# A nanobody against the N-terminal region of ZapA

The starting design was a 122-residue nanobody directed at the cell division protein ZapA from an unclassified Candidatus Sumerlaeota bacterium.

Target sequence: MNPEKRIEISIHGQLFRLRCPEGEEEQLRATAKMVEDKITEIAEGGSLTDSVRIAQMAAFNFAYELLERREKSFRRSSEYKRIQKRLKTLIEEIDSNLSQ

Starting nanobody: EVQLQASGGGLVQAGGSLRLSCAASGSSHRILAMAWYRQSPGKERELVAKSEGGRLSYADSVKGRFTISNDAAKNTVDLQMNSLKPEDTAVYYCNAEYDLTRGRITLYDDVWGQGTQVTVSS

Backbone model:
């Protein structure tokens, strides 16, 4: 059982004391930067100043982008599986002809 | 929201024994670790013993003489102190670390109990 490490990160001026598995510190810091950047982007849109609503919109946008990525990946996987199925069929036809 | 209640301190002769107890209450938060610290006048607070996930650790100065034990069902941690020395005289504090959030990555915090005086006379 690997010991968990304690790290501190900052997002939009707020300090977070987090527990993470050893070796994931860099990934967590990169995550914090992504959130910081999204919050800044949304706040620069001008009219929204409520930090809770800004954070909620950041979370919403991240979730939306995630769902878009999963949908694209699913479509490509389905196309790949279709191609593989046709290749297997062709290979079986070739094998059948050779064993004549 | 987590609250700690410590008890068991007092005056004892060198070579004697004391048992400290610390109970956590007032929260549904998961307790991650419980520990005992001590502070002598003019010195920094130091870790004495810690229980985290079934793993026990001790300061070198108390190893073999002190035993930490926890009861997860009661959310208590005890410190059995044997073979006490005048150097063990200090205010003893319990500390609990707990999760503030649920999820794969969690936010955590800690809380301190009130100190209890342990005095070992020569």
């Amino acid at each position: 059982m690997n010991p968990e490490k304690r790290i501190e990160i900052s997002i939009h001026g707020q300090l977070f004391r987090l527990r993470c598995p050893e070796g994931e510190e860099e990934q967590l810091r990169a995550t914090a930067k992504m959130v910081e950047d999204k919050i800044t982007e949304i706040a620069e849109g001008g009219s929204l100043t409520d930090s809770v609503r800004i954070a909620q919109m950041a979370a919403f946008n991240f979730a939306y982008e995630l769902l878009e990525r999963r949908e694209k990946s699913f479509r490509r996987s389905s196309e790949y599986k279709r191609i593989q199925k046709r290749l297997k069929t062709l290979i079986e036809e070739i094998d059948s002809n050779l064993s004549q | 929201e987590v609250q700690l209640q410590a008890s068991g301190g007092g005056l004892v002769q060198a070579g004697g024994s004391l048992r400290l107890s610390c109970a956590a209450s007032g929260s549904s938060h998961r307790i991650l670790a419980m520990a005992w610290y001590r502070q002598s006048p003019g010195k920094e607070r130091e870790l004495v013993a810690k229980s985290e996930g079934g793993r026990l650790s001790y300061a070198d100065s108390v190893k073999g003489r002190f035993t930490i034990s926890n009861d997860a069902a009661k959310n208590t941690v005890d410190l059995q102190m044997n073979s006490l020395k005048p150097e063990d005289t200090a205010v003893y504090y319990c500390n609990a670390e707990y999760d503030l959030t649920r999820g794969r990555i969690t936010l955590y915090d800690d809380v301190w109990g009130q100190g209890t005086q342990v005095t070992v006379s020569s």

Residues are numbered sequentially along each chain, with no antibody numbering scheme. Every structure here, and every gain, loss or lack of change, was a computational estimate rather than a measurement.

The nanobody laid CDR3 along a ZapA strand, with backbone hydrogen bonds from its Thr106 to target Arg19 and from its Tyr108 to target Arg17. Its Ile105, Leu107 and Tyr108, with Leu32 of CDR1, supplied the packing. Acidic binder residues met three target arginines: Glu52 and Glu97 paired with Arg6, Asp99 with Arg19, and Asp109 and Asp110 with Arg17.

Each mutant was built on, and compared with, the best design so far, here called the reference.

## The charges around ZapA Arg6 and Arg19

The first mutant combined R30I and K50T, and predicted binding was essentially unchanged. Binder Arg30 had sat near target Arg19, and binder Lys50 near target Arg6, both like-charge pairings. Neither replacement made a steady contact. Target Arg19 exchanged its salt bridge with binder Asp99 for bridges with Glu52 and Glu97, and binder Ile105 picked up target Cys20. Removing the apparent repulsions brought no net benefit, and the starting design remained the reference.

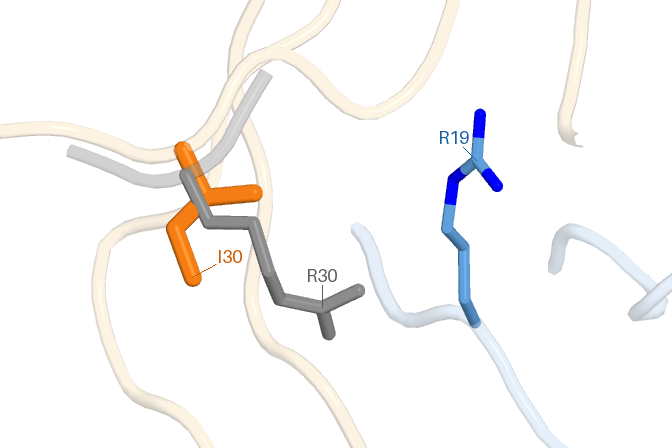
R30I beside target Arg19, with the old side chain in gray, the new one in orange and the target's residues in blue. Here and below, any dashes link polar atoms that lie close in one sampled model; the text counts only contacts that most of the models share.

E52Q with E97R was predicted to be severely damaging. Both binder glutamates had formed salt bridges with target Arg6, and the mutant could not be placed reliably on ZapA. Neutralizing one and reversing the other probably made this patch inhospitable to an arginine, although the two effects could not be separated.

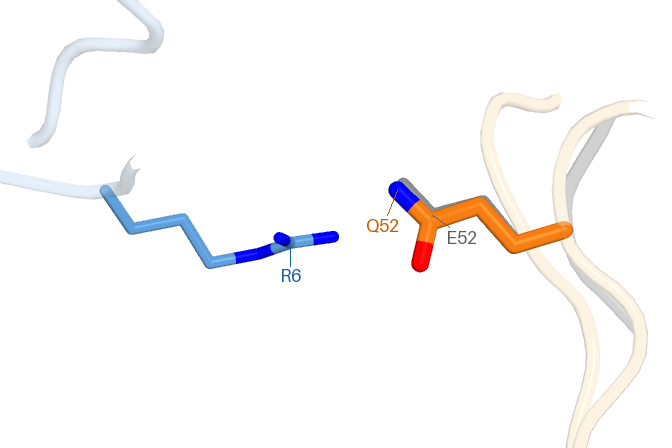
E52Q and target Arg6, with the mutant laid onto the reference pose.

E97Q together with L107A ranked about level with the reference and was not kept. Binder Gln97 replaced the salt bridge to target Arg6 with a hydrogen bond. Binder Leu107 had packed against target Phe16 and Leu18, whereas alanine only grazed Arg17 and Leu18. Neither the charge at 97 nor the bulk at 107 seemed essential, unless the two changes offset each other.

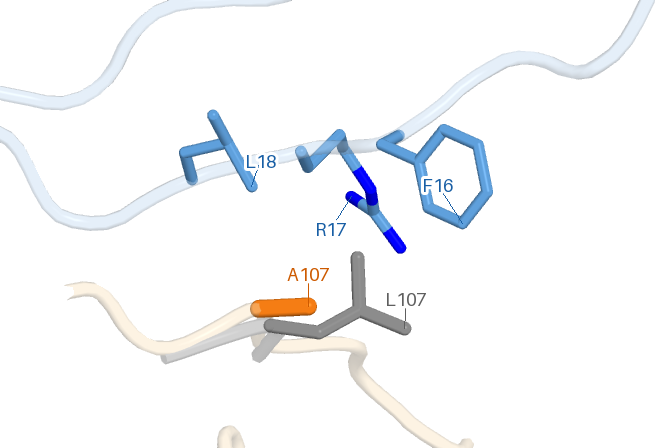
L107A with target Phe16, Arg17 and Leu18.

## CDR3 along the target strand

Pairing L32I with Y108K greatly reduced predicted binding. In the reference, binder Leu32 rested on target Arg19, while binder Tyr108 lay against Arg6, Arg17, Leu18 and Arg19. No dependable pose emerged for the mutant. A lysine among three arginines was the obvious suspect, but the branched isoleucine may also have contributed.

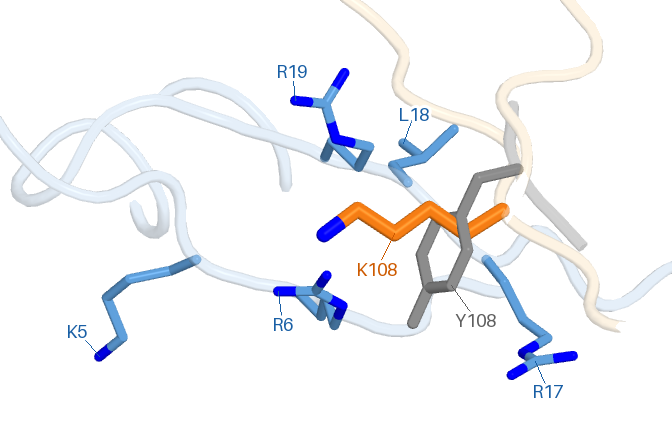
Y108K laid onto the reference pose, with target Lys5, Arg6, Arg17, Leu18 and Arg19.

The mutant carrying Y108M and D110E ranked lower, and its placement was also uncertain. Methionine kept binder position 108 hydrophobic but lacked the flat ring. Glutamate kept the charge with which binder Asp110 had engaged target Arg17, but on a longer arm. Shape or reach therefore seemed to matter at one position or both.

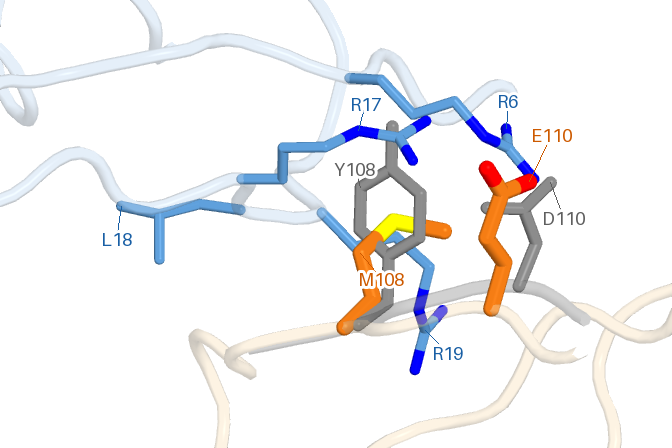
Y108M and D110E with target Arg6, Arg17, Leu18 and Arg19.

I105N and Y108N together were predicted to be highly damaging. Binder Ile105 had packed against target Leu18 and Leu28, so this mutant put small polar amides at two packing positions at once. The loss of nonpolar surface plausibly explained why no convincing complex was modelled.

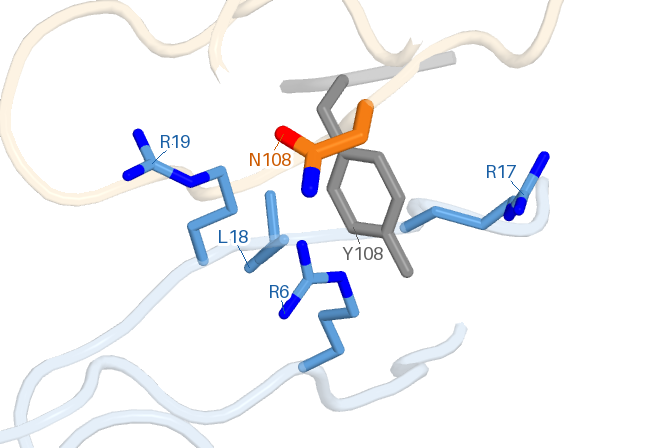
Y108N laid onto the reference pose, with target Arg6, Arg17, Leu18 and Arg19.

With R55Y and T106Q, predicted binding improved. Arg55 in the binder's CDR2 had made no lasting contact, but tyrosine packed on target Pro3, a common pairing of aromatic and proline rings. Binder Gln106 preserved the backbone hydrogen bond to target Arg19, and neighbouring Ile105 gained a contact with target Pro21. The added packing may have accounted for the gain, though neither edit was tested alone. This mutant became the reference.

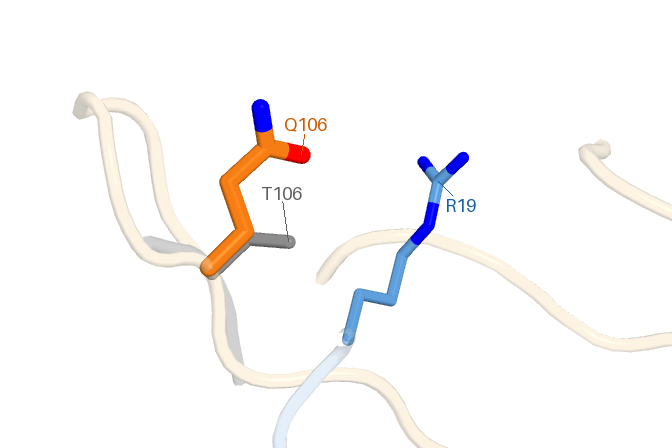
T106Q beside target Arg19.

Y108H, on its own, ranked far below the new reference. The binder tyrosine's contacts with target Arg6, Arg17, Leu18 and Arg19 gave way to a complex with no well-defined pose. Histidine is aromatic but smaller and more polar, which suggested that the site needed the broad face of tyrosine and that just any ring would not do.

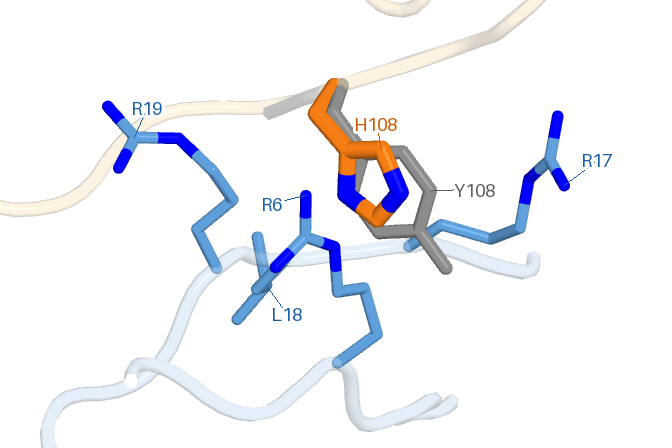
Y108H among target Arg6, Arg17, Leu18 and Arg19.

## The surroundings of ZapA Arg19 and Arg17

The single edit L32F was predicted to be advantageous and was carried forward. Binder residue 32 packed on target Arg19 both before and after, so the difference presumably lay in the quality of that contact. A phenyl ring offers an arginine a flat surface and the possibility of a cation–π interaction, which leucine cannot.

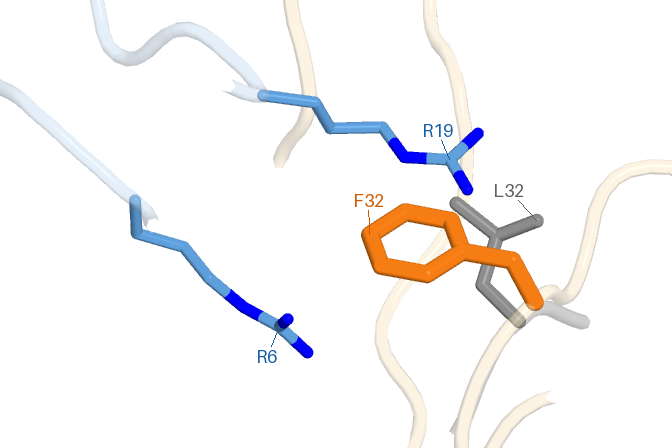
L32F with target Arg6 and Arg19.

Next came D99A with L107A, which ranked higher and became the reference. Binder Asp99 had packed and formed a salt bridge with target Arg19, which alanine scarcely reached. Binder Ala107 again gave up the packing on target Phe16 and Leu18. Meanwhile, binder Gln106 gained an additional hydrogen bond to Arg19. Trimming these side chains may have let the arginine settle between the binder's Phe32 and Gln106, but neither edit could be credited individually.

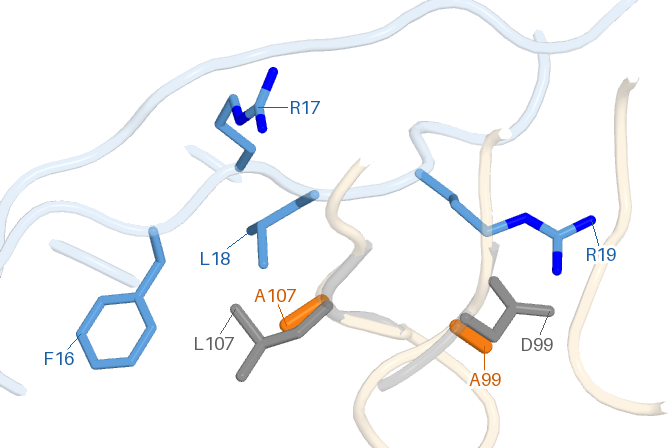
L107A and D99A with target Phe16, Arg17, Leu18 and Arg19.

F32R sharply reduced predicted binding. The new binder arginine still packed on target Arg19, but with a positive charge in place of a neutral ring. Arg19 lost its extra hydrogen bond from binder Gln106 and formed salt bridges with binder Glu52 and Glu97. These did not compensate, consistent with the ring providing a better seat.

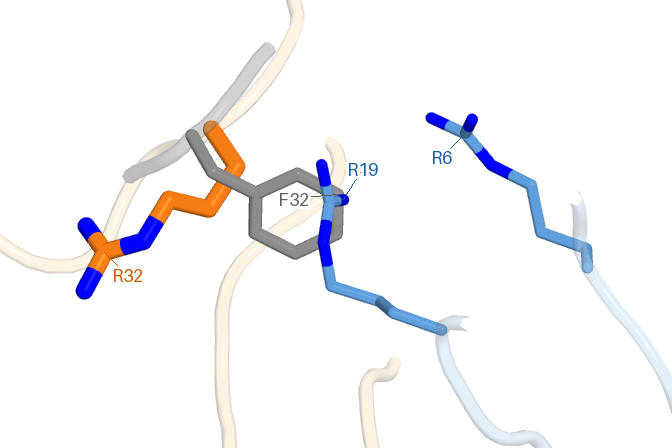
F32R with target Arg6 and Arg19.

A107I combined with D110N also ranked far lower. In the reference, binder Ala107 only brushed the target strand and binder Asp110 formed a salt bridge with target Arg17. The mutant had no trustworthy pose to inspect. Losing that charge, adding a β-branched side chain at 107, or both could have been responsible.

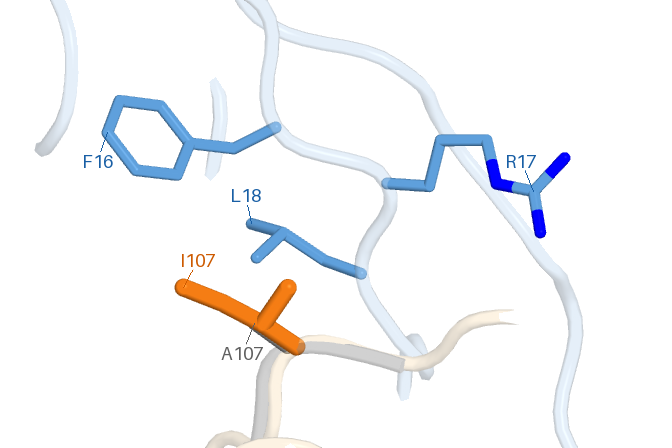
A107I with target Phe16, Arg17 and Leu18.

Q106P and A107L were predicted to be very damaging as a pair. Binder Leu107 recovered its packing on target Phe16 and Leu18. Binder Pro106 packed on target Arg19 and kept a backbone hydrogen bond to it, but could not make glutamine's additional one, and Arg19 paired with binder Glu52. Since leucine had been accommodated in earlier references, the rigid proline was the likelier cause, though it was not isolated.

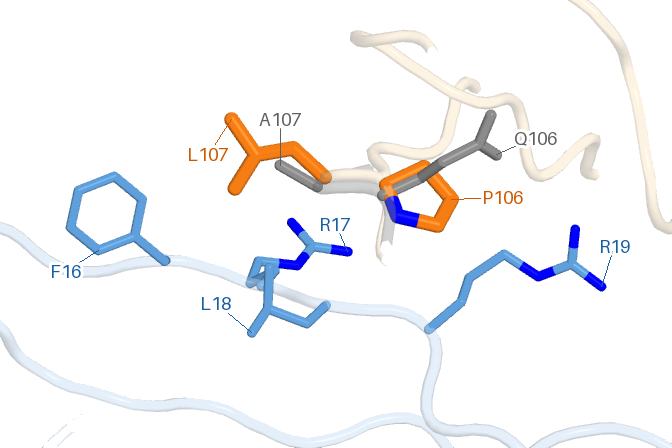
Q106P and A107L with target Phe16, Arg17, Leu18 and Arg19.

Predicted binding fell steeply with Y108E. Binder Glu108 kept the backbone hydrogen bond to target Arg17 and formed salt bridges with all three target arginines, but lost the tyrosine's packing on Leu18. The binder also lost the Asp109 bridge to Arg17 and the extra Gln106 bond to Arg19. Charge complementarity apparently could not replace a large ring, perhaps because a carboxylate is costly to strip of water.

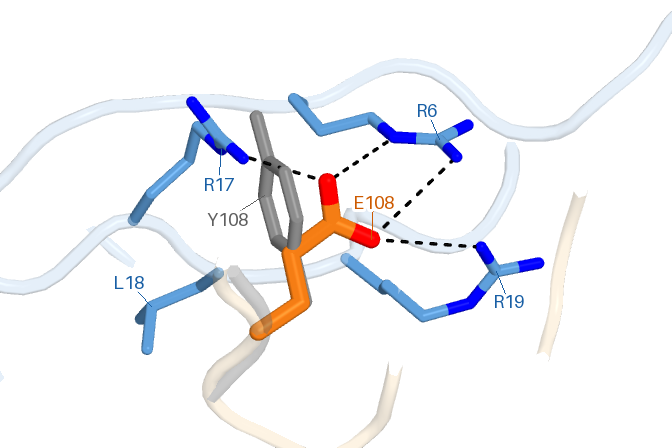
Y108E among target Arg6, Arg17, Leu18 and Arg19.

The reversion F32L ranked much lower than the reference. Binder Leu32 still touched target Arg19, yet the arginine again lost its extra bond to binder Gln106 and paired with Glu52 and Glu97. The same rearrangement had followed F32R, supporting the idea that phenylalanine held Arg19 in position.

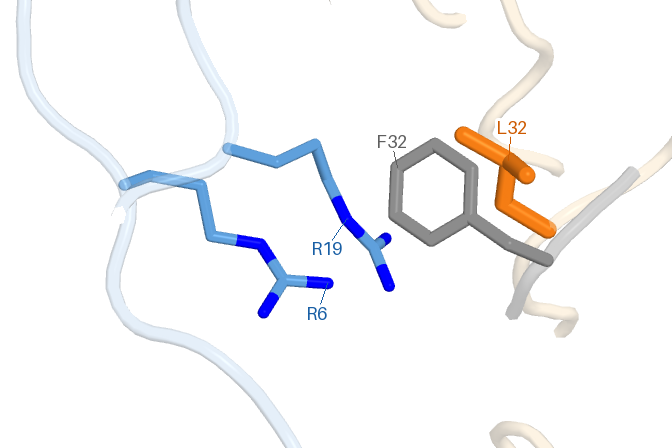
F32L with target Arg6 and Arg19.

F32D with D110Q brought a large reduction in predicted binding. Binder Asp32 packed on target Arg19 and formed a salt bridge with it, but the extra hydrogen bond from Gln106 disappeared once more. Binder Gln110 lost the bridge to target Arg17 and found no other steady partner. Either edit could have contributed, and the new charge pair did not rescue the combination.

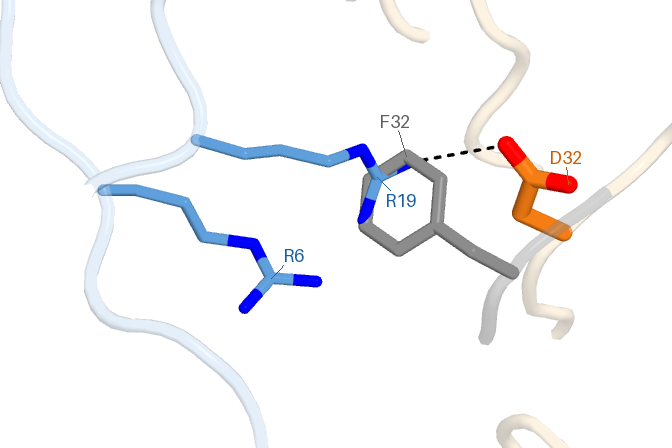
F32D with target Arg6 and Arg19.

## Binder positions 106 and 55 and the ZapA N-terminus

Q106Y was predicted to be strongly damaging. Binder Tyr106 kept the backbone hydrogen bond to target Arg19, packed on Arg19 and Glu4, and hydrogen-bonded to Glu4, but lacked glutamine's additional bond to Arg19. Binder Tyr55 shifted from target Pro3 to Met1 and Asn2, and binder Ile105 lost target Pro21. The bulky ring seemed to win its new contacts by disturbing more useful ones.

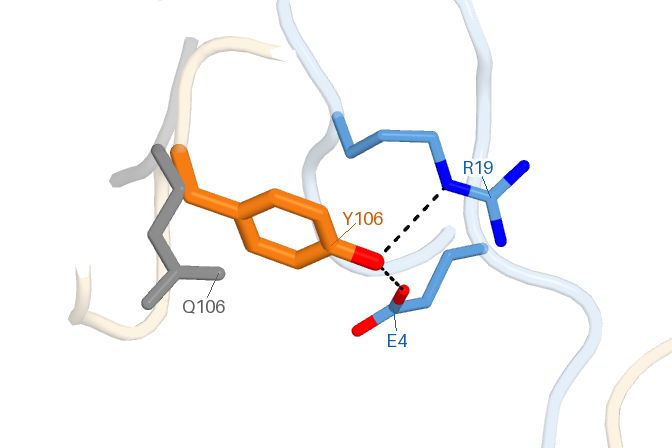
Q106Y with target Glu4 and Arg19.

The mutant with Y55K and Q106F ranked far lower as well. Binder Lys55 made no consistent contact where tyrosine had covered target Pro3. Binder Phe106 packed on target Arg19 and retained the backbone bond, but had no polar group for the additional one. Binder Ile105 exchanged target Pro21 for Cys20. The result echoed Q106Y, although the missing ring at 55 may have shared the blame.

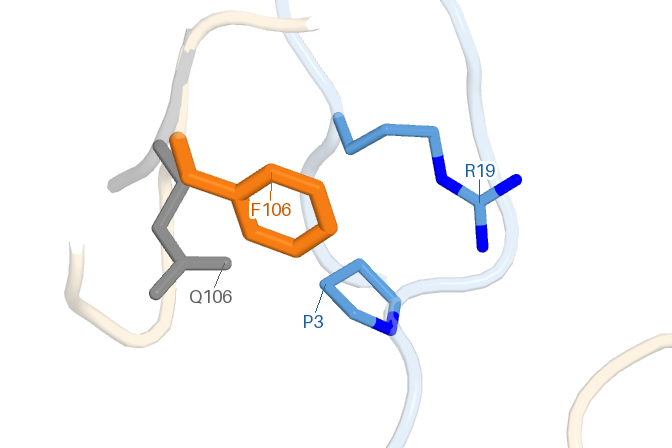
Q106F with target Pro3 and Arg19.

## The complex as a whole

The best design carried L32F, R55Y, D99A, T106Q and L107A. It ranked far above the starting nanobody, and its interface was modelled with moderate confidence.

Final nanobody: EVQLQASGGGLVQAGGSLRLSCAASGSSHRIFAMAWYRQSPGKERELVAKSEGGYLSYADSVKGRFTISNDAAKNTVDLQMNSLKPEDTAVYYCNAEYALTRGRIQAYDDVWGQGTQVTVSS

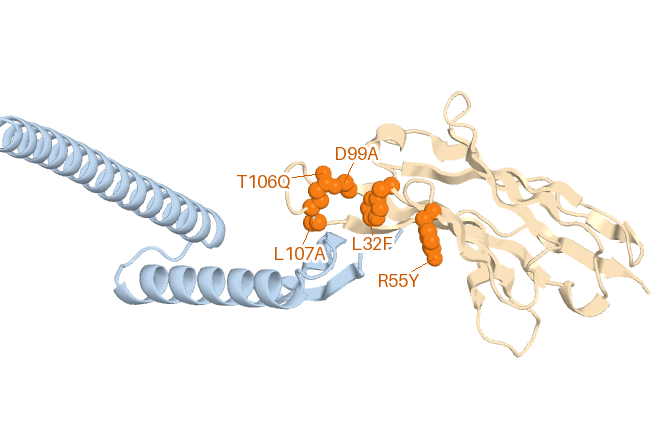
The whole final complex, with the target in pale blue, the binder in pale orange and the side chains that differ from the start as orange spheres.

## What ZapA wants from a binder

The predictions favored a CDR3 paired through its backbone with target Arg17 and Arg19, with aromatic side chains against the arginines. The clearest preferences were binder Tyr108, spanning target Arg6 and Arg17 to Arg19, and binder Phe32 on Arg19. Binder position 106 was best served by glutamine, which could add a hydrogen bond to Arg19.

On evidence from combined edits only, the models also favored binder Ile105 against target Leu18, Pro21 and Leu28, binder Tyr55 on target Pro3, and small residues at binder positions 99 and 107. The best design kept binder Glu52 and Glu97 opposite target Arg6, and binder Asp109 and Asp110 opposite target Arg17. Every mutant that altered Asp110 ranked lower, though each carried a second edit.

The predictions argued against replacing the binder's rings at 32 and 108 with smaller, aliphatic or charged side chains, against a bulky ring or probably proline at 106, and against stripping the negative charge that faced target Arg6. Adding salt bridges was a poor guide on this arginine-rich surface, since several mutants gained them and still ranked far lower.